The target was an ArsR family transcriptional regulator from Thermoprotei, possibly a single domain of it. Its binding site spanned a helical surface and a neighboring strand, and the binder was an antibody Fv with a heavy chain (HC) and a light chain (LC).

Target sequence: MRVLGKVERLRILALLRRRPMYVSEIARMLGMPYPLVHLHLKAMERVGLVESRYEMVTGARPHVRRYYRARDFRIVITPDLIARLAGGEGGEG

Starting design: VH: EVQLVESGGGLVQPGRSLTLSCGASGFTFSDYDMHWVRQAPGKGLEWVSGIVASGKKTGYADSVKGRFIISRDNAKNSLYLHMRSLTAEDTALYYCAKEFDGDSDEDPDDAYWGQGTLVTVSS VL: QSVLTQPPSVSAAPGQKVAISCSGSTSKTGDQIFSWYQQFPGTAPKLLLYDEDLHASGIPDRFSGSKSGTSATLGITGLQTGDEAVYFCSTWDVNVVRWLFGGGTKLTVL

In silico complex, binder last:
């Protein structure tokens, strides 16, 4: 649950609801530095909120690229959950 | 082949200004964050500045903030560093660096750094 | 202010192993992701490891990486004289949004 306490992660998840995207694409669309998006995606993948796969990209320079997608999940927002998020990572700041 | 070629270095007096350029080829420049990293003679690596792919967000080391301006021109595949109020502590080899993307094999596997352009600030 | 601390130098004989430490923390939040660079005299740094333990292309398996908390370690086994170089760790400080480098560790193979 603490993994959703960062607004940047919610913005990434919202983009991934539209279609799978790769890290640099997400960074460009959100105006965020690549390393920040990379770190958020790794954190969310560790807890199963996103998943990734490699796909062949064709064209003038064929290459393999890792795409991320949001997994299906359901979260019920309660006063207790809000209190946990406020007290989690950065909640005291 | 990925290439980053820095230019614009030289000998300058303290208090003067200098603009460095980096020409990029062999990859889609507009897709990558870009950086300037410097290395004083016999010293370690110091990140100077970075700019996101779109150009809309920049970052600076505390030692250069307010004096240096990073910019990019994606139509010309070029990265720039405008340096003002230079001091002897700015003497270094300045590298242009492409952000590494470990999730893709589109470009050669390494993060790319150019060969650097030397800036010497001396009376 | 975040700082990455490395020993200034390490040494070992050919065939032996070394570990190069990199310790530090960013601000109070966020995970760190460490990379390692190798620099020979007169050349630009070259990426060795990224995401703590993944090899850049062409990097032999005798180079390894690990992370524990805010510390990272580069391990080199089967040392060769060609491994003499300066090794830098790096990480992004996501709270102040800047790229940090350690001071570098000079490896001597005697």
């Amino acid at each position: 649950m603490r993994v959703l306490g960062k607004v940047e992660r919610l913005r990434i998840l919202a983009l991934l609801r539209r279609r799978p995207m790769y890290v640099s694409e997400i960074a460009r669309m959100l105006g965020m530095p690549y390393p920040l998006v990379h770190l958020h995606l790794k954190a969310m993948e560790r807890v199963g909120l996103v998943e990734s796969r490699y796909e062949m990209v064709t064209g003038a320079r064929p290459h393999v690229r890792r795409y991320y997608r949001a997994r299906d999940f359901r979260i019920v927002i309660t006063p207790d959950l809000i209190a946990r998020l406020a007290g989690g990572e950065g909640g005291e700041g | 082949e990925v290439q980053l070629v820095e230019s614009g270095g030289g000998l300058v007096q303290p208090g003067r200004s200098l603009t460095l350029s980096c020409g990029a080829s062999g990859f889609t420049f507009s897709d990558y964050d870009m950086h300037w990293v410097r290395q004083a003679p016999g010293k370690g690596l110091e990140w100077v500045s970075g700019i996101v792919a779109s150009g809309k967000k920049t970052g600076y080391a505390d030692s250069v903030k307010g004096r240096f301006i990073i910019s990019r021109d994606n139509a010309k595949n070029s990265l720039y560093l405008h340096m003002r109020s230079l001091t002897a502590e700015d003497t270094a080899l300045y590298y242009c660096a492409k952000e590494f993307d470990g999730d893709s094999d589109e470009d050669p596997d390494d993060a790319y750094w150019g060969q650097g352009t030397l800036v010497t600030v001396s009376s | 202010q975040s700082v990455l601390t490395q020993p200034p130098s390490v040494s070992a004989a050919p065939g032996q192993k070394v570990a190069i430490s990199c310790s530090g923390s960013t601000s109070k939040t966020g995970d760190q992701i460490f990379s390692w660079y190798q620099q020979f005299p007169g050349t630009a740094p070259k990426l060795l490891l990224y995401d703590e333990d993944l090899h850049a292309s062409g990097i032999p398996d005798r180079f390894s990486g690990s992370k524990s908390g805010t510390s990272a370690t580069l391990g080199i086994t089967g040392l060769q004289t060609g491994d003499e170089a300066v090794y830098f760790c790096s990480t992004w400080d996501v709270n102040v949004v800047r790229w940090l480098f350690g001071g570098g560790t000079k490896l001597t193979v005697l």

Residues are numbered sequentially along each chain, and those without an HC or LC label belong to the target. The site ran from Pro33 and Tyr34 along a helix bearing Pro35, Leu36, His38, Leu39 and Lys42, and took in the strand from His63 to Arg66.

All structures and effects on binding were computed rather than measured. Each design was compared with the reference, the best design up to that point.

## Design 1: HC D105G

HC D105G was predicted to be detrimental to binding relative to the reference. HC Asp105 had rested against His63 and Val64, hydrogen bonding to the Val64 backbone through both its main chain and its side chain. Glycine kept only the main-chain bond, and HC Glu106 lost contacts with Arg61 and His63. The aspartate probably steadied CDR-H3 along the strand.

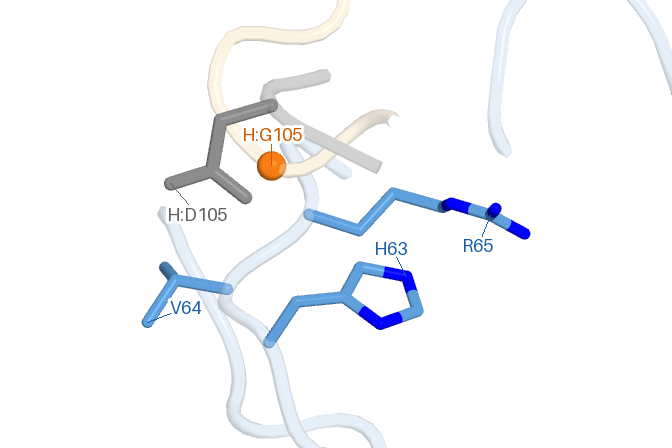
HC D105G beside His63, Val64 and Arg65, with the old side chain gray, the new one orange and target residues blue. Throughout, dashed lines are the polar contacts of just the one model drawn; the text follows the consensus of the predictions, so the two can differ.

## Design 2: HC G26D and V52A

HC G26D with V52A likely made the antibody a much looser binder. HC Gly26 had only grazed Arg61, while HC Val52 had lain against Pro33. No reliable pose emerged for the variant. Alanine may have been too small to cover the proline, or aspartate may have strained CDR-H1; the two effects could not be separated.

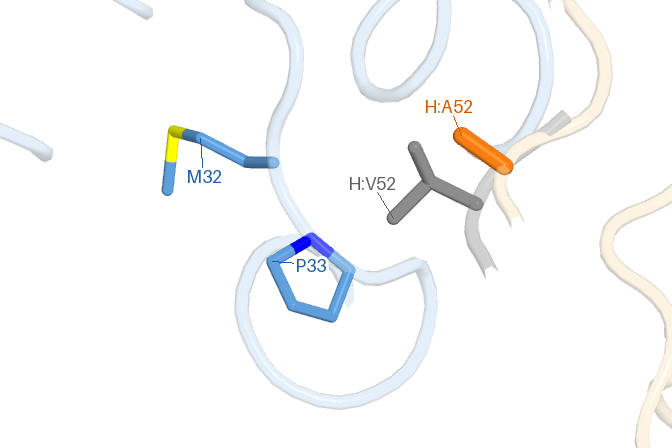
HC V52A near Met32 and Pro33.

## Design 3: HC S104K and LC I33T

With HC S104K and LC I33T, predicted binding worsened. HC Ser104 had sat against Arg65, but the lysine merely brushed Val64, and HC residues 105 and 106 lost hydrogen bonds. LC Thr33 retained the isoleucine's contacts with Leu39 and Lys42, and LC Glu52 gained a salt bridge to Lys42. The losses suggested a disturbed CDR-H3, although neither replacement was tested alone.

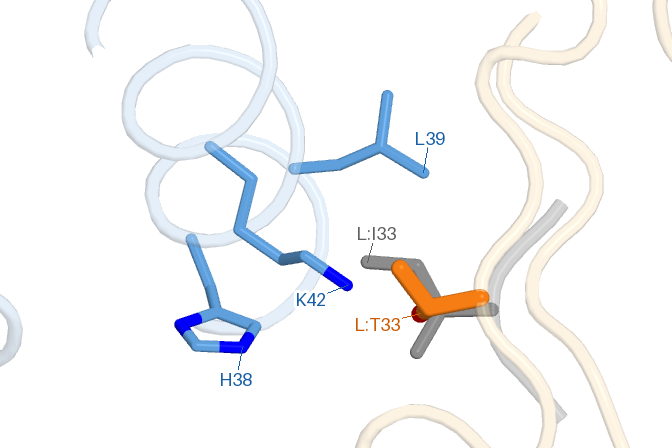
LC I33T with His38, Leu39 and Lys42.

## Design 4: HC F27D

HC F27D was expected to be highly detrimental to binding. HC Phe27 had made no lasting contact with the target, and the variant could not be placed with confidence, so contacts offered no explanation. This phenylalanine commonly supports CDR-H1 from within, a role that a charged side chain would fill poorly.

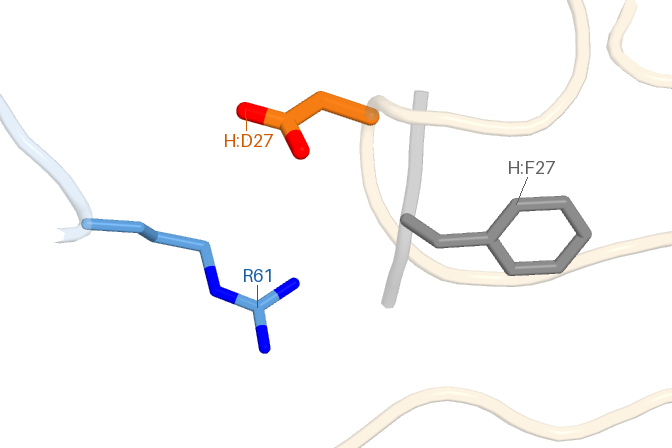
HC F27D laid onto the reference pose, with Arg61.

## Design 5: HC D101R

HC D101R likely left binding neither tighter nor looser. HC Asp101 had touched and hydrogen bonded to Tyr34. Arginine still touched that ring but bonded to Ser24, while the HC Gly102 backbone took up a bond to Tyr34. Gains and losses elsewhere in the loop apparently balanced, and the reference stayed unchanged.

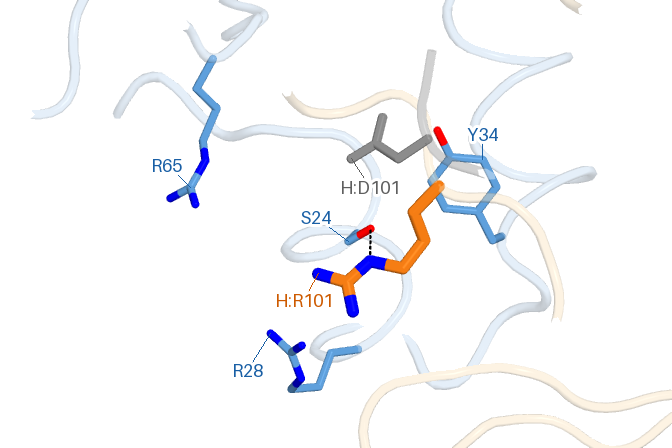
HC D101R among Ser24, Arg28, Tyr34 and Arg65.

## Design 6: HC E99D

For HC E99D, the computed result was far weaker binding. HC Glu99 had nestled against Tyr34 and Pro35, whereas the variant yielded no dependable pose. Aspartate has the same charge but one fewer methylene, so reach and packing probably mattered here beyond charge.

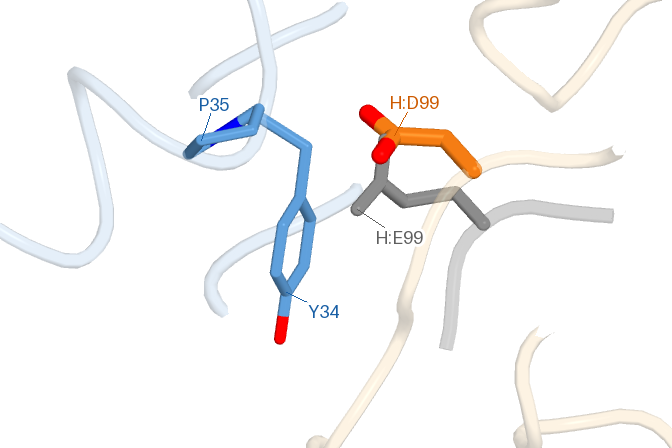
HC E99D next to Tyr34 and Pro35.

## Design 7: HC D33G and LC V97P

HC D33G together with LC V97P was likely unfavorable for binding. Glycine gave up the hydrogen bond from HC Asp33 to the Tyr34 backbone, and HC Glu99 slipped off Tyr34. LC Pro97 reached Leu36, which the valine had not, but LC Val94 lost that same contact. The missing hydrogen bond was a plausible, unproven cause.

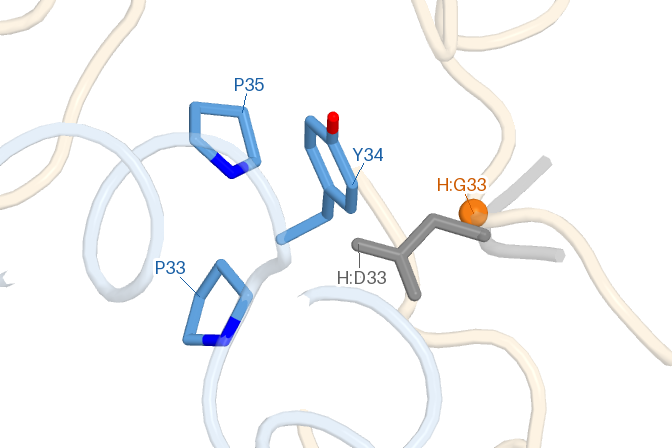
HC D33G facing Pro33, Tyr34 and Pro35.

## Design 8: HC F27L and D31S

HC F27L with D31S gave a looser binder in the prediction. HC position 27 remained out of steady contact, and serine forfeited the salt bridge from HC Asp31 to Arg28. HC Asp103 gained bonds to Val23 and Ser24, but HC Glu99 lost Tyr34 and Pro35, and HC Asp101 lost its bond to Tyr34. Either replacement could have prompted this rearrangement.

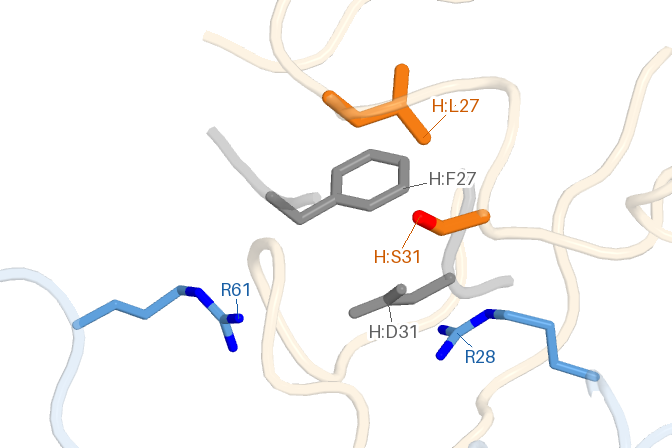
HC F27L and D31S with Arg28 and Arg61.

## Design 9: LC W92F and W99Y

With LC W92F and W99Y, predicted binding improved. LC Trp92 had contacted Pro35, and LC Trp99 had made no steady contact. Now LC Phe92 covered both Pro35 and Leu36, and LC Tyr99 also met Pro35. The smaller rings probably fitted more closely around this nonpolar start of the helix. Credit belonged to the pair, and this design became the reference.

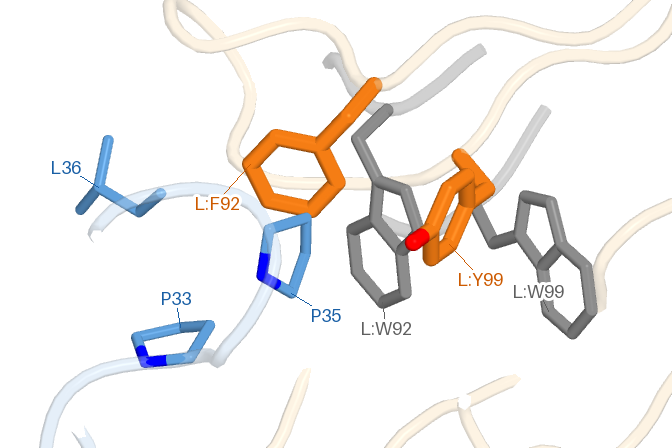
LC W92F and W99Y around Pro33, Pro35 and Leu36.

## Design 10: HC K56R

HC K56R was likely neutral for binding relative to the new reference. The lysine had no persistent target contact, and arginine only skimmed Arg28 and Gly31. Exchanging positive side chains at the rim seemed to add little, and the replacement was not kept.

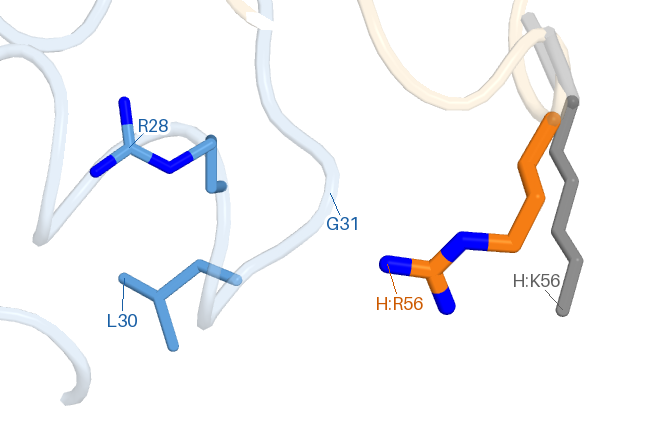
HC K56R near Arg28, Leu30 and Gly31.

## Design 11: HC E106R

HC E106R was predicted to make the antibody neither tighter nor looser as a binder. HC Glu106 had formed salt bridges with Arg61 and Arg65. Arginine put a like charge near both, yet stayed against His63 and made a backbone hydrogen bond to Arg61. Those salt bridges may have been worth little, as is common for solvent-exposed pairs. The reference kept its glutamate.

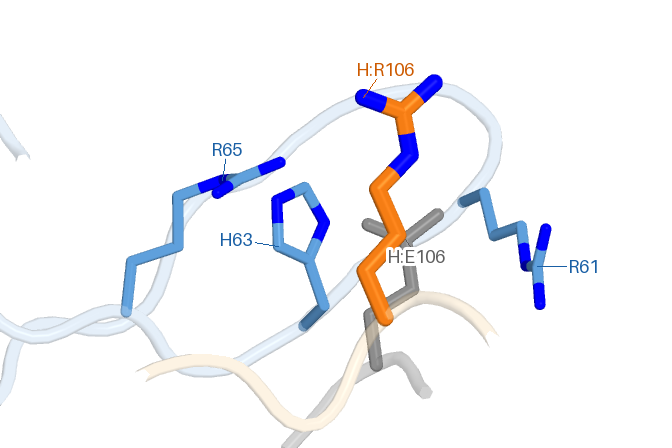
HC E106R with Arg61, His63 and Arg65.

## Design 12: HC F100K and E106R

When HC F100K accompanied E106R, computed binding held. HC position 100 scarcely reached Tyr34 as either residue, and HC Arg106 again lay against His63 near the two arginines. HC Asp109 gained a salt bridge to Arg65, and the HC Gly102 backbone replaced HC Asp101 in bonding to Tyr34. The loop appeared able to compensate, but neither replacement was carried forward.

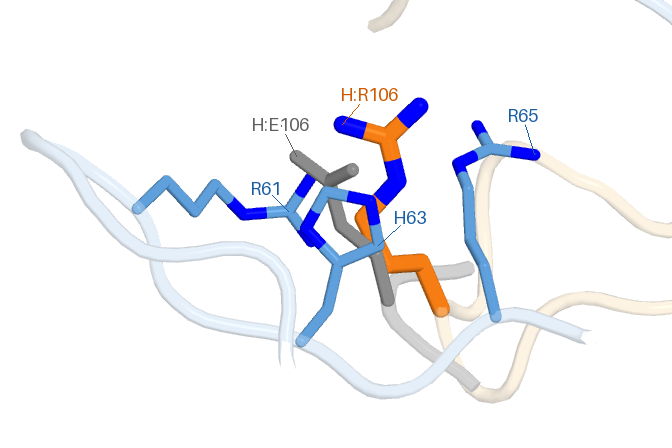
HC E106R in the double variant, beside Arg61, His63 and Arg65.

## Design 13: HC D103Y and LC D51T

HC D103Y with LC D51T was likely very detrimental to binding. HC Asp103 had held Arg66 through a backbone hydrogen bond, packing and a salt bridge; tyrosine made only glancing contacts along the strands. LC Thr51 touched His38 but lacked the aspartate's hydrogen bond. HC Asp105 and Glu106 also lost polar contacts, and new LC packing around Pro33 to Pro35 did not compensate. Losing anchors in two regions at once may have explained the large drop.

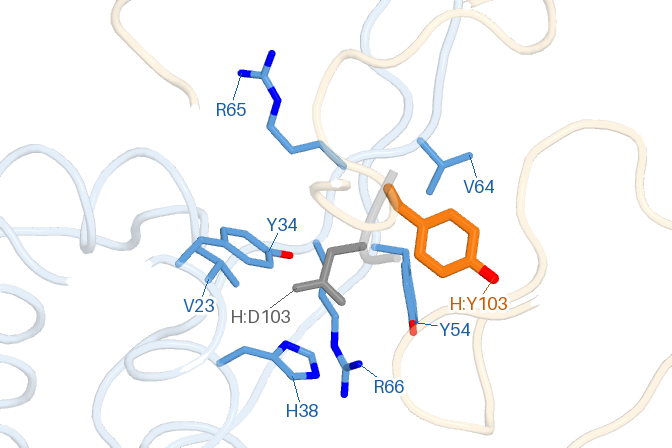
HC D103Y with Tyr54, Val64, Arg65 and Arg66 among the surrounding residues.

## Design 14: LC F92Y

LC F92Y likely neither tightened nor loosened binding. Tyrosine preserved the contacts with Pro35 and Leu36 and extended to Leu39. Its hydroxyl gained no hydrogen bond to the target, suggesting that the ring did the useful work. Phenylalanine was retained.

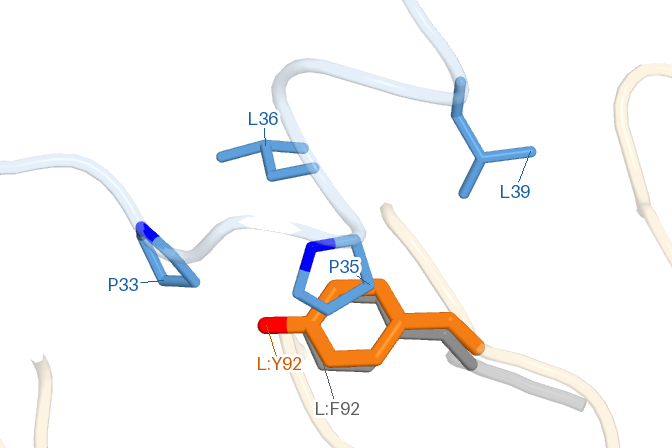
LC F92Y against Pro33, Pro35, Leu36 and Leu39.

## Design 15: HC V52I

For HC V52I, the prediction was improved binding. Valine had contacted Pro33, while isoleucine, one carbon larger, reached Gly31 as well. HC Lys57 also gained a hydrogen bond to the Gly31 backbone. The extra bulk probably filled space beside this target loop, and the design became the reference.

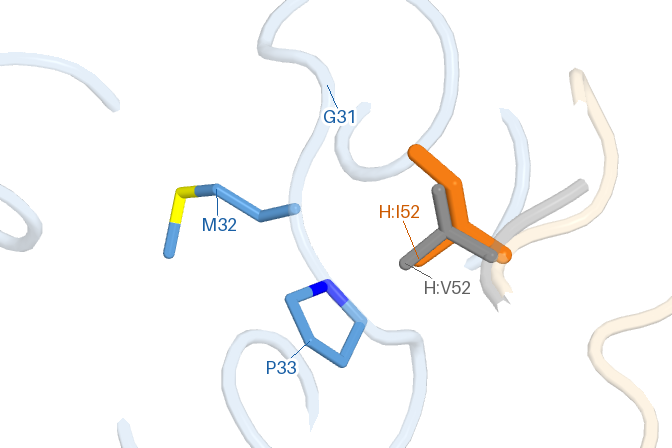
HC V52I alongside Gly31, Met32 and Pro33.

## Design 16: HC D33R and F100Y

HC D33R with F100Y was expected to be strongly detrimental to binding. HC Asp33 had bonded to the Tyr34 backbone and HC Phe100 had just brushed Tyr34, but the variant had no credible pose. Arginine cannot mimic a short hydrogen-bond acceptor, making it the likelier cause, though the tyrosine could not be excluded. The reference stood.

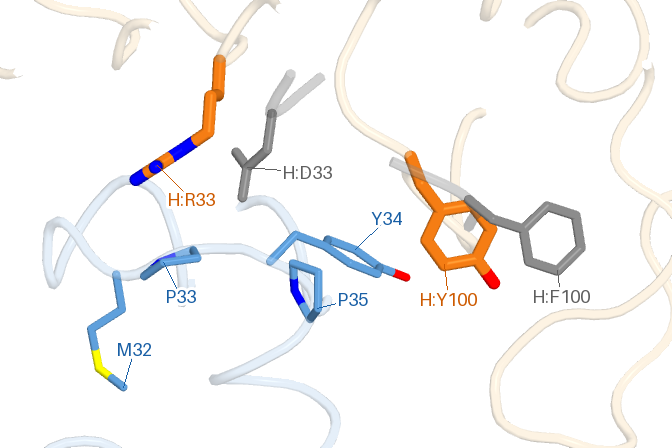
HC D33R and F100Y near Met32, Pro33, Tyr34 and Pro35.

## The final design and the target's preferences

The best design was design 15, combining LC W92F, LC W99Y and HC V52I. It was predicted to bind far better than the start, with moderate confidence in its modelled interface.

Final design: VH: EVQLVESGGGLVQPGRSLTLSCGASGFTFSDYDMHWVRQAPGKGLEWVSGIIASGKKTGYADSVKGRFIISRDNAKNSLYLHMRSLTAEDTALYYCAKEFDGDSDEDPDDAYWGQGTLVTVSS VL: QSVLTQPPSVSAAPGQKVAISCSGSTSKTGDQIFSWYQQFPGTAPKLLLYDEDLHASGIPDRFSGSKSGTSATLGITGLQTGDEAVYFCSTFDVNVVRYLFGGGTKLTVL

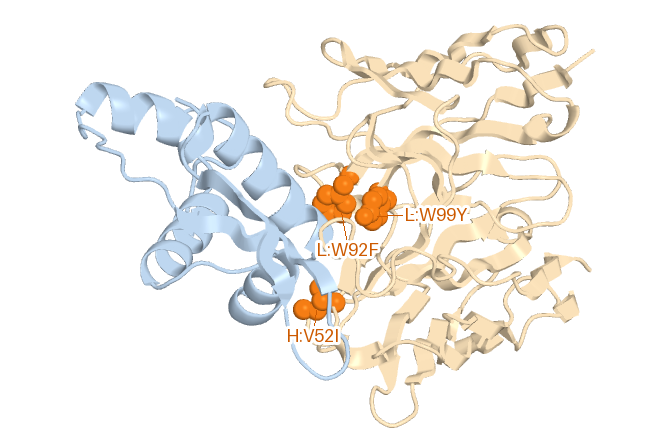
The final complex, with the target pale blue, the binder pale orange and side chains differing from the start as orange spheres.

The predictions favored close nonpolar packing from Gly31 to Leu39: isoleucine at HC 52, phenylalanine or tyrosine at LC 92, and tyrosine at LC 99, supported by LC Ile33 and Val94. They also favored keeping HC Glu99 against Tyr34 and Pro35, and HC Asp105 bonded to Val64. Evidence from paired replacements supported keeping aspartate at HC 33 for the Tyr34 backbone, at HC 103 for Arg66 and at LC 51 for His38 and Lys42.

Although the site was rich in arginine, HC 101 and 106 each tolerated a charge reversal without predicted gain or loss. The changes to avoid were shortening HC Glu99, stripping the side chain from HC Asp105, putting an acid in place of HC Phe27 and, less certainly, placing bulky residues at HC 33 or 103.